User: The target is a bacterial polymerase nucleotidyl transferase domain-containing protein: MDKQLLLNKIKQAVQVIEPQAQIFLYGSRARNDAQPDSDWDILVLVDGITNPTRTSQIRRQIYEIEWETEEVICTIVRSKNQWEHPLLKTTPFWQSVNKEAIML

The starting design is a 76-residue minibinder: MQKELEKIAEAIFNEFLEIAAKSPLSFKRTFVIFIFGLKAELKKIGGKDAYEIFKLVRELYDNYYEKYIRPIEENQ

Backbone model:
Amino acid sequence: MDKQLLLNKIKQAVQVIEPQAQIFLYGSRARNDAQPDSDWDILVLVDGITNPTRTSQIRRQIYEIEWETEEVICTIVRSKNQWEHPLLKTTPFWQSVNKEAIML
Amino acid sequence: MQKELEKIAEAIFNEFLEIAAKSPLSFKRTFVIFIFGLKAELKKIGGKDAYEIFKLVRELYDNYYEKYIRPIEENQ
């Protein structure tokens, strides 16, 4: 599937559940070094407190895209406040995502 | 009926875990191959139950990954 078309589908799917979410592509697809069958790494930042219910609702919208396409889309959901915490910013994961992420 | 679909999805996910334990590929890469095969079989069956099993297996993988795999990868 075309990259931009897929990313637009992902953005719309997340926004159905979380209209104010910030949505980022990271990983090999953001770096443009992905293999053709690589998965897609998506970070969703939401206002307030994350919990299993909010995460599941977002992911179940994403699974619909996966059912209809040849793509695997790995989604993590985090709080905007937690993502901006100074201690998290010292971790290799945060620094890697911050360096490469593309906002949808 | 939902309880039966959950048991089926759990059995499928446990089969994946056994495959992944023996796989020379990464956990994530092994799952990508596994889920493509599973989706093809479920689409041959079709219907609401096949779609629900797919979503349940995907959710089991994501929950397992968040709990057991991501912490190890992020700390290395």

How does it sit?

Advisor: All structures and outcomes here are predictions; none comes from measurement. The binder's second helix pairs K28 and R29 with target aspartates, lays V32 and F36 on target V72, and rests K39 and K43 against target W67. Its third helix covers target Y63 and W67 and offers acidic side chains to target R59, R60 and R78.

User: Is the K39M, R70L design predicted to be the better binder?

Advisor: No, predicted far worse. Binder K39 normally hydrogen-bonds to the backbone of target E66 and T69, which methionine's side chain cannot do, while binder R70 lies against target I76. The variant has no reliable placement, so the cause is uncertain.

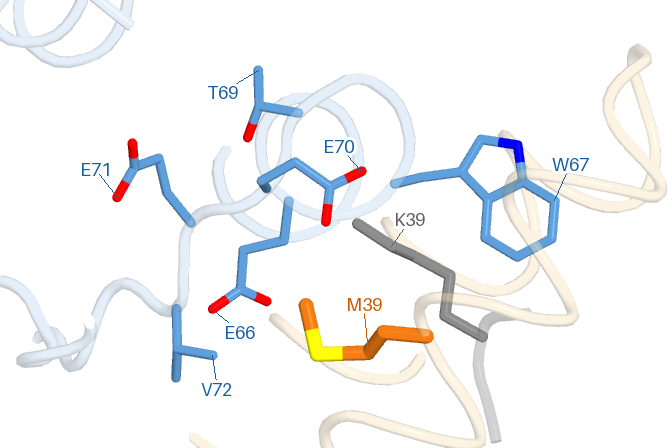
K39M overlaid on the earlier pose near target E66, W67 and T69, with the old side chain gray, the new orange and target residues blue. Dashes in these pictures mark polar contacts in a single prediction; a bond that most other predictions lack is treated as absent in the text.

User: Is F36I with L42I better, worse or the same?

Advisor: About the same, as modelled. Binder I36 keeps target V72 but leaves E70, and binder I42 still meets target W67. Similar hydrophobic side chains seem to serve, and neither mutation is kept.

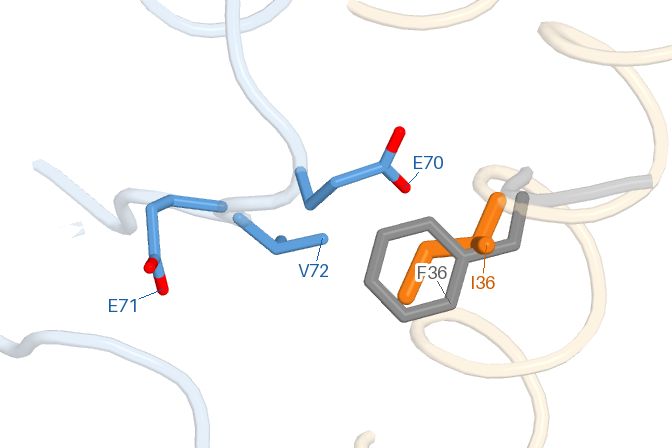
F36I beside target E70 and V72.

User: Is binding gained or reduced with K28D and E59V?

Advisor: Reduced, by prediction. Binder position 28 trades salt bridges with target D39 and D41 for a like charge near D39. Binder V59 still touches target Y63 but loses the polar links to S56 and R60. Either mutation could be responsible.

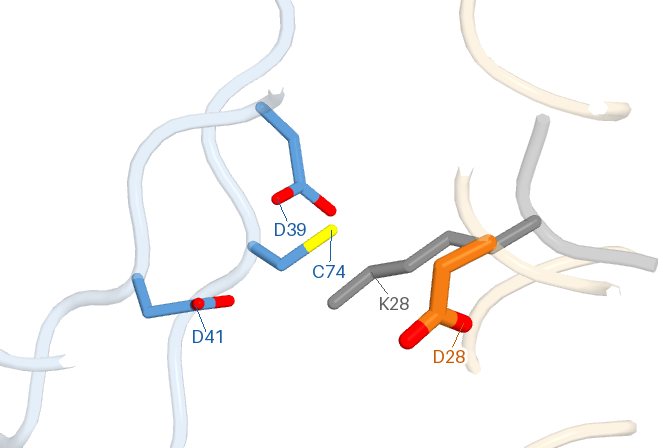
K28D beside target D39, D41 and C74.

User: Is V32A with K43R deleterious?

Advisor: Yes, predicted deleterious. Binder R43 holds target W67 as lysine does, but binder A32 no longer reaches target V72, and nearby binder F36 loses its packing too. That suggests the smaller side chain is the problem, without isolating it.

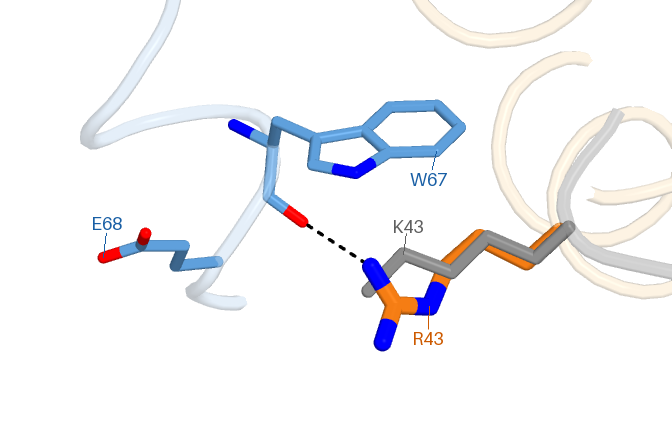
K43R beside target W67 and E68.

User: Should F54L and E74R go into affinity maturation?

Advisor: No; they are predicted to undermine binding badly. Binder F54 spans target Y63, E66 and W67, whereas leucine reaches only W67. Binder position 74 also lets go of target F93. Losing the broad ring plausibly hurts, though both mutations may contribute.

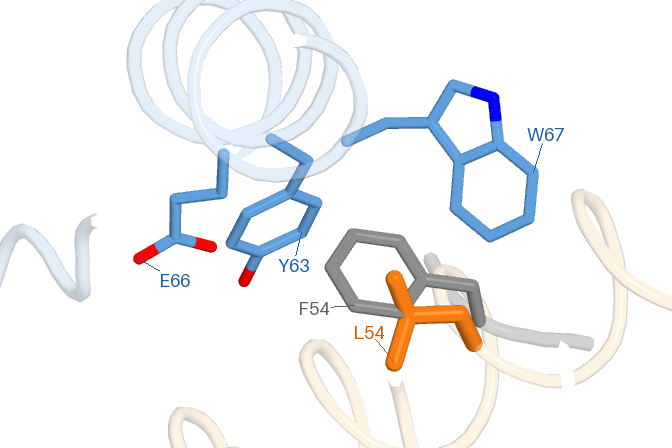
F54L beside target Y63, E66 and W67.

User: Is the K39R, A50I design predicted to bind better?

Advisor: Yes, predicted better, and both mutations carry forward. Binder R39 hydrogen-bonds to the backbone of target E66, E70 and E71, where a helix gives way to a loop; arginine probably suits these clustered carbonyls better than lysine. Binder I50 packs against target W67, which alanine only grazes. Either or both may help.

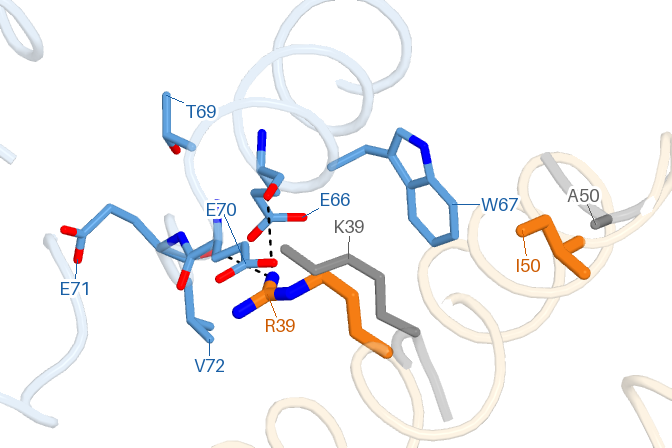
K39R and A50I beside target E66, W67, E70 and E71.

User: Is Y51W with D62F better, worse or the same as the best design so far?

Advisor: Predicted about the same, so neither stays. Binder W51 adds packing against target Y63 but drops tyrosine's hydrogen bond to the E64 backbone. Binder F62 loses aspartate's salt bridge to target R59 and hydrogen bond to Y63. Binder E59 takes over both, which may compensate.

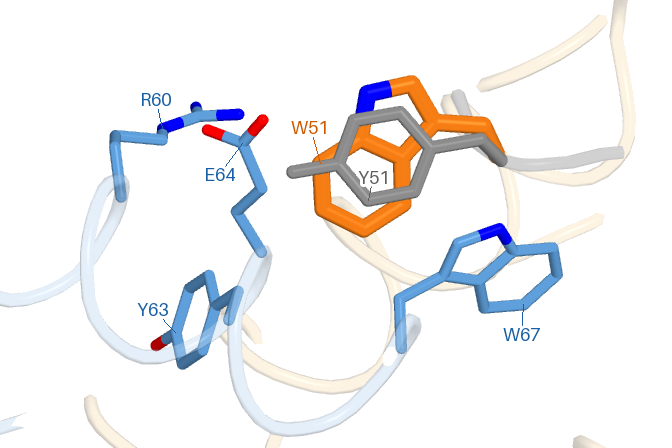
Y51W beside target Y63, E64 and W67.

User: Is binding gained or reduced with K43T and E59K?

Advisor: Sharply reduced, as computed. Binder K43 bonds to the backbone of target W67 and pairs with E70; the shorter threonine merely brushes W67. Binder K59 largely leaves target Y63 and brings positive charge toward the target's arginines, which probably adds to the cost.

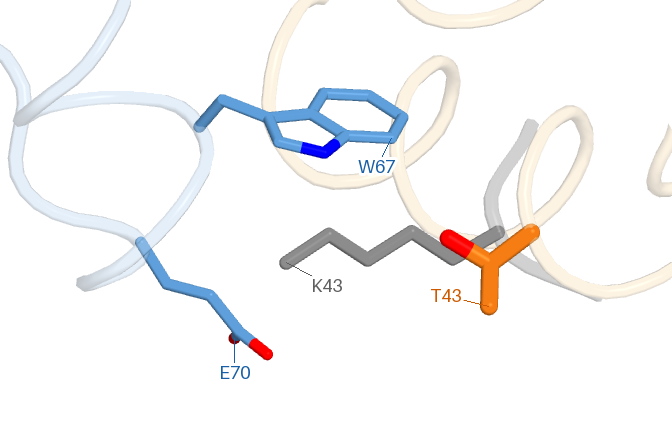
K43T beside target W67 and E70.

User: Is L42Y with R58Y deleterious?

Advisor: Yes, predicted severely so. Binder R58 forms a salt bridge with target E66 and bonds to the I73 backbone, a combination tyrosine cannot reproduce. Binder position 42, at the edge of target W67, gains bulk. No dependable binding arrangement emerges, so either explanation is tentative.

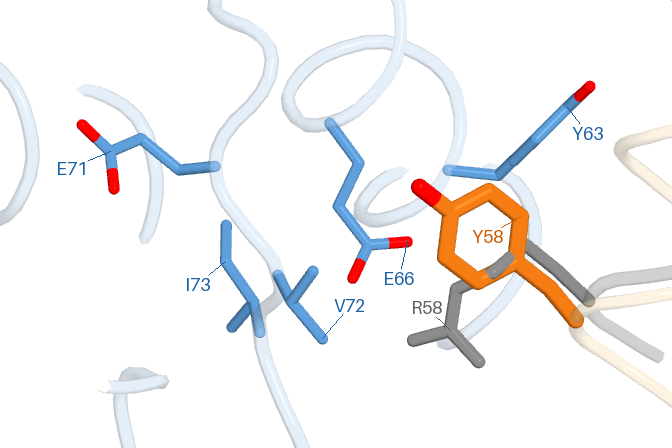
R58Y near target Y63, E66 and I73.

User: Should K55A and R70F go into affinity maturation?

Advisor: Yes; they are expected to boost binding, and both join the best design so far. Binder F70 keeps target I76, adds F93 and removes a positive charge beside R78, plausibly a better match for this partly hydrophobic patch. Binder A55 gives up most packing against target R60 and Y63, but may also relieve repulsion from R60.

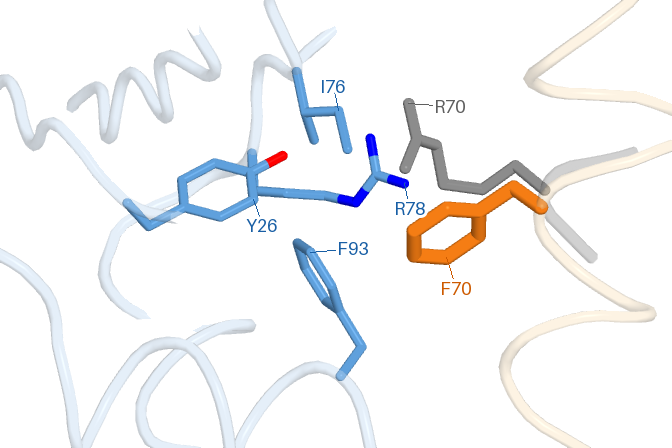
R70F beside target I76, R78 and F93.

User: Is the V32Y, R39M design predicted to be the better binder?

Advisor: No, predicted worse. Binder M39 retains packing against target W67 and E70 but loses arginine's hydrogen bonds to the target backbone, a likely cost. Binder Y32 keeps target V72 and swaps D39 for D37, while binder F36 loses its contacts, so crowding may matter too.

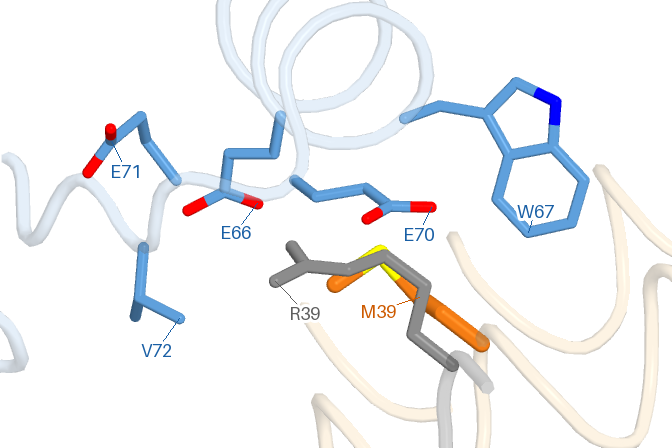
R39M beside target E66, W67, E70 and E71.

User: Is R29H with D62R better, worse or the same?

Advisor: Worse, by prediction. Binder H29 loses arginine's salt bridge and backbone hydrogen bond with target D37. Binder R62 still lies against target R59, but without the charge pairing or the bond to Y63. Both mutations remove favorable electrostatics, so either could explain it.

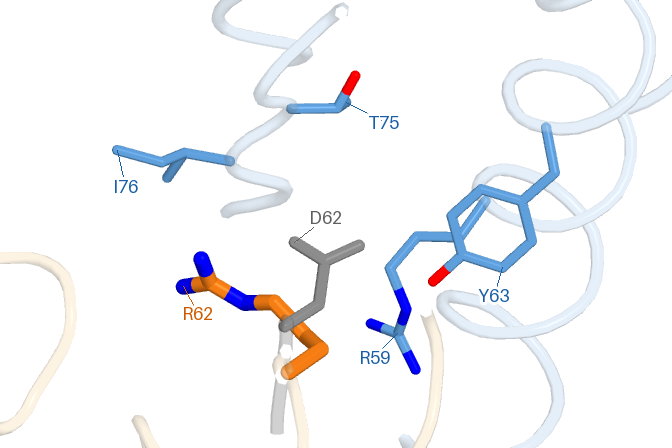
D62R beside target R59 and Y63.

User: Is binding gained or reduced with I50A and E52F?

Advisor: Neither; modelled binding is essentially unchanged, and the pair is left out. Binder A50 withdraws from target W67 as binder L42 moves in, and binder F52 loses glutamate's salt bridge to target R60. This hints that K39R matters more than A50I in their shared gain.

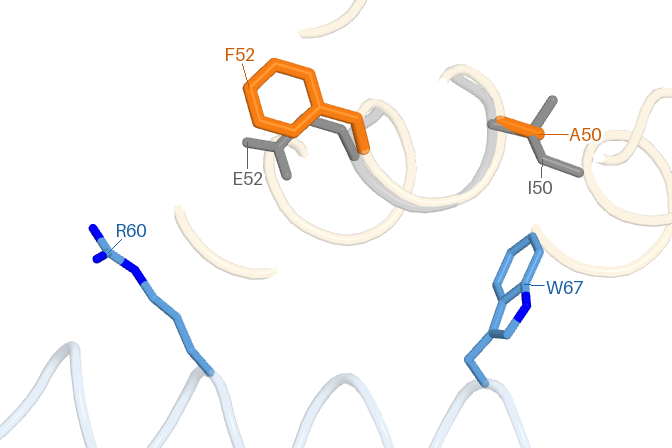
I50A and E52F beside target R60 and W67.

User: Is L56P with E59L deleterious?

Advisor: Yes, predicted deleterious. Binder L59 keeps target Y63 but cannot make glutamate's polar links to S56 and R60. Binder L56 hardly contacts the target, yet proline there could distort the third helix.

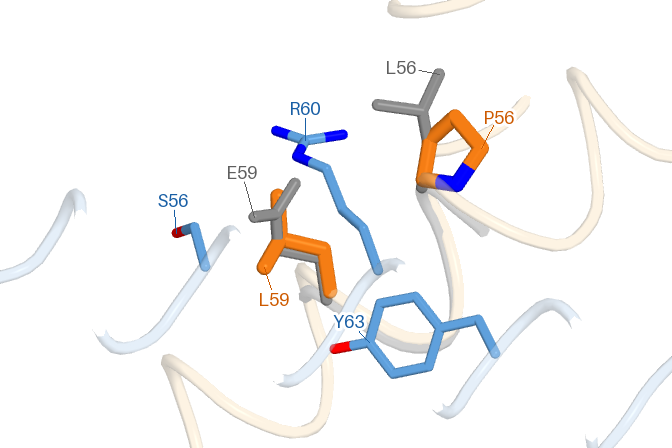
E59L and L56P beside target S56, R60 and Y63.

User: Should F36A and D62N go into affinity maturation?

Advisor: Optional; predicted binding seems unaffected, and neither is kept. Binder A36 leaves target D37 and V72, so the ring appears dispensable. Binder N62 keeps the hydrogen bond to target Y63 but loses the salt bridge to R59, which binder E59 now supplies.

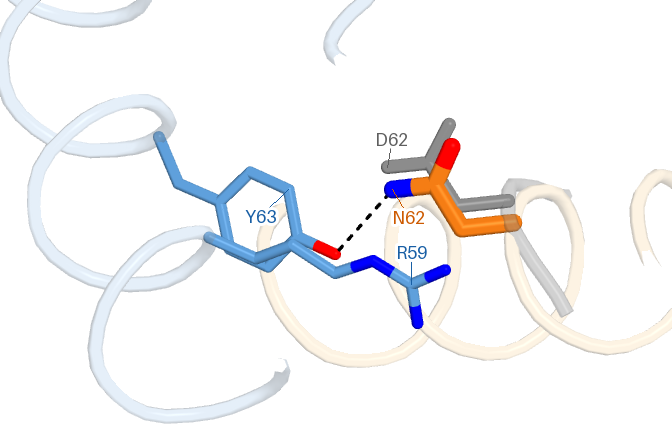
D62N beside target R59 and Y63.

User: Is the F36V, F70L design predicted to bind better?

Advisor: No, predicted comparable, so neither carries forward. Binder V36 only skims target V72. Binder L70 holds target I76 but loses F93, while binder E74 gains a salt bridge with target R78. A ring at binder position 70 seems unnecessary.

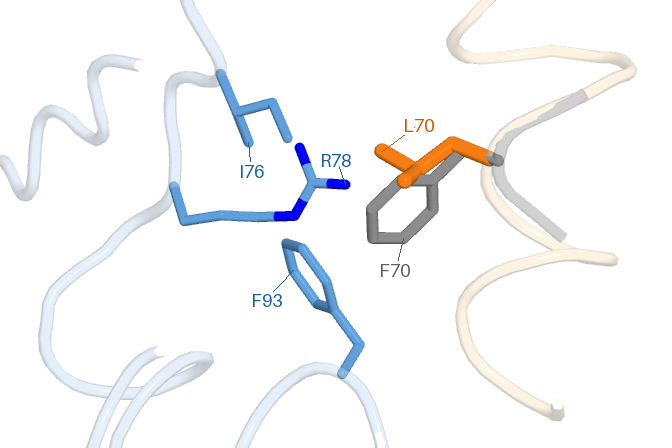
F70L beside target I76, R78 and F93.

User: Which design is best overall?

Advisor: The one with K39R, A50I, K55A and R70F, predicted to bind far better than the start: MQKELEKIAEAIFNEFLEIAAKSPLSFKRTFVIFIFGLRAELKKIGGKDIYEIFALVRELYDNYYEKYIFPIEENQ

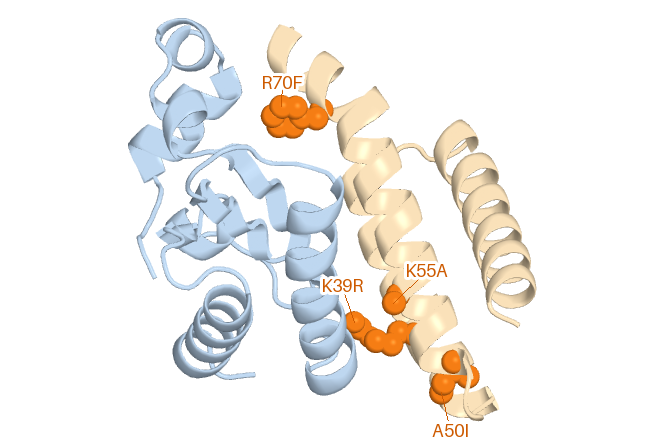
The final complex, with the target pale blue, the binder pale orange and the side chains of K39R, A50I, K55A and R70F as orange spheres.

User: What does this target want from a binder?

Advisor: The mutations come in pairs, so individual roles are inferred. Around target Y63, E66, W67 and the adjoining loop, the predictions favor an aromatic ring at binder position 54 and long, positive hydrogen-bond donors at 39, 43 and 58, especially arginine at 39. They favor positive binder residues at 28 and 29 facing the target's aspartates, and glutamate at 59 facing its arginines. Binder position 32 suits valine against target V72, and binder position 70 a hydrophobic side chain against target I76.

Binder positions 36, 50, 51 and 52 look tolerant, as does 62 for the uncharged replacements tried. The predictions argue against reversing charge at binder positions 28, 59, 62 or 74, shrinking 32, 43 or 54, and placing methionine at 39, tyrosine at 58 or proline within the third helix.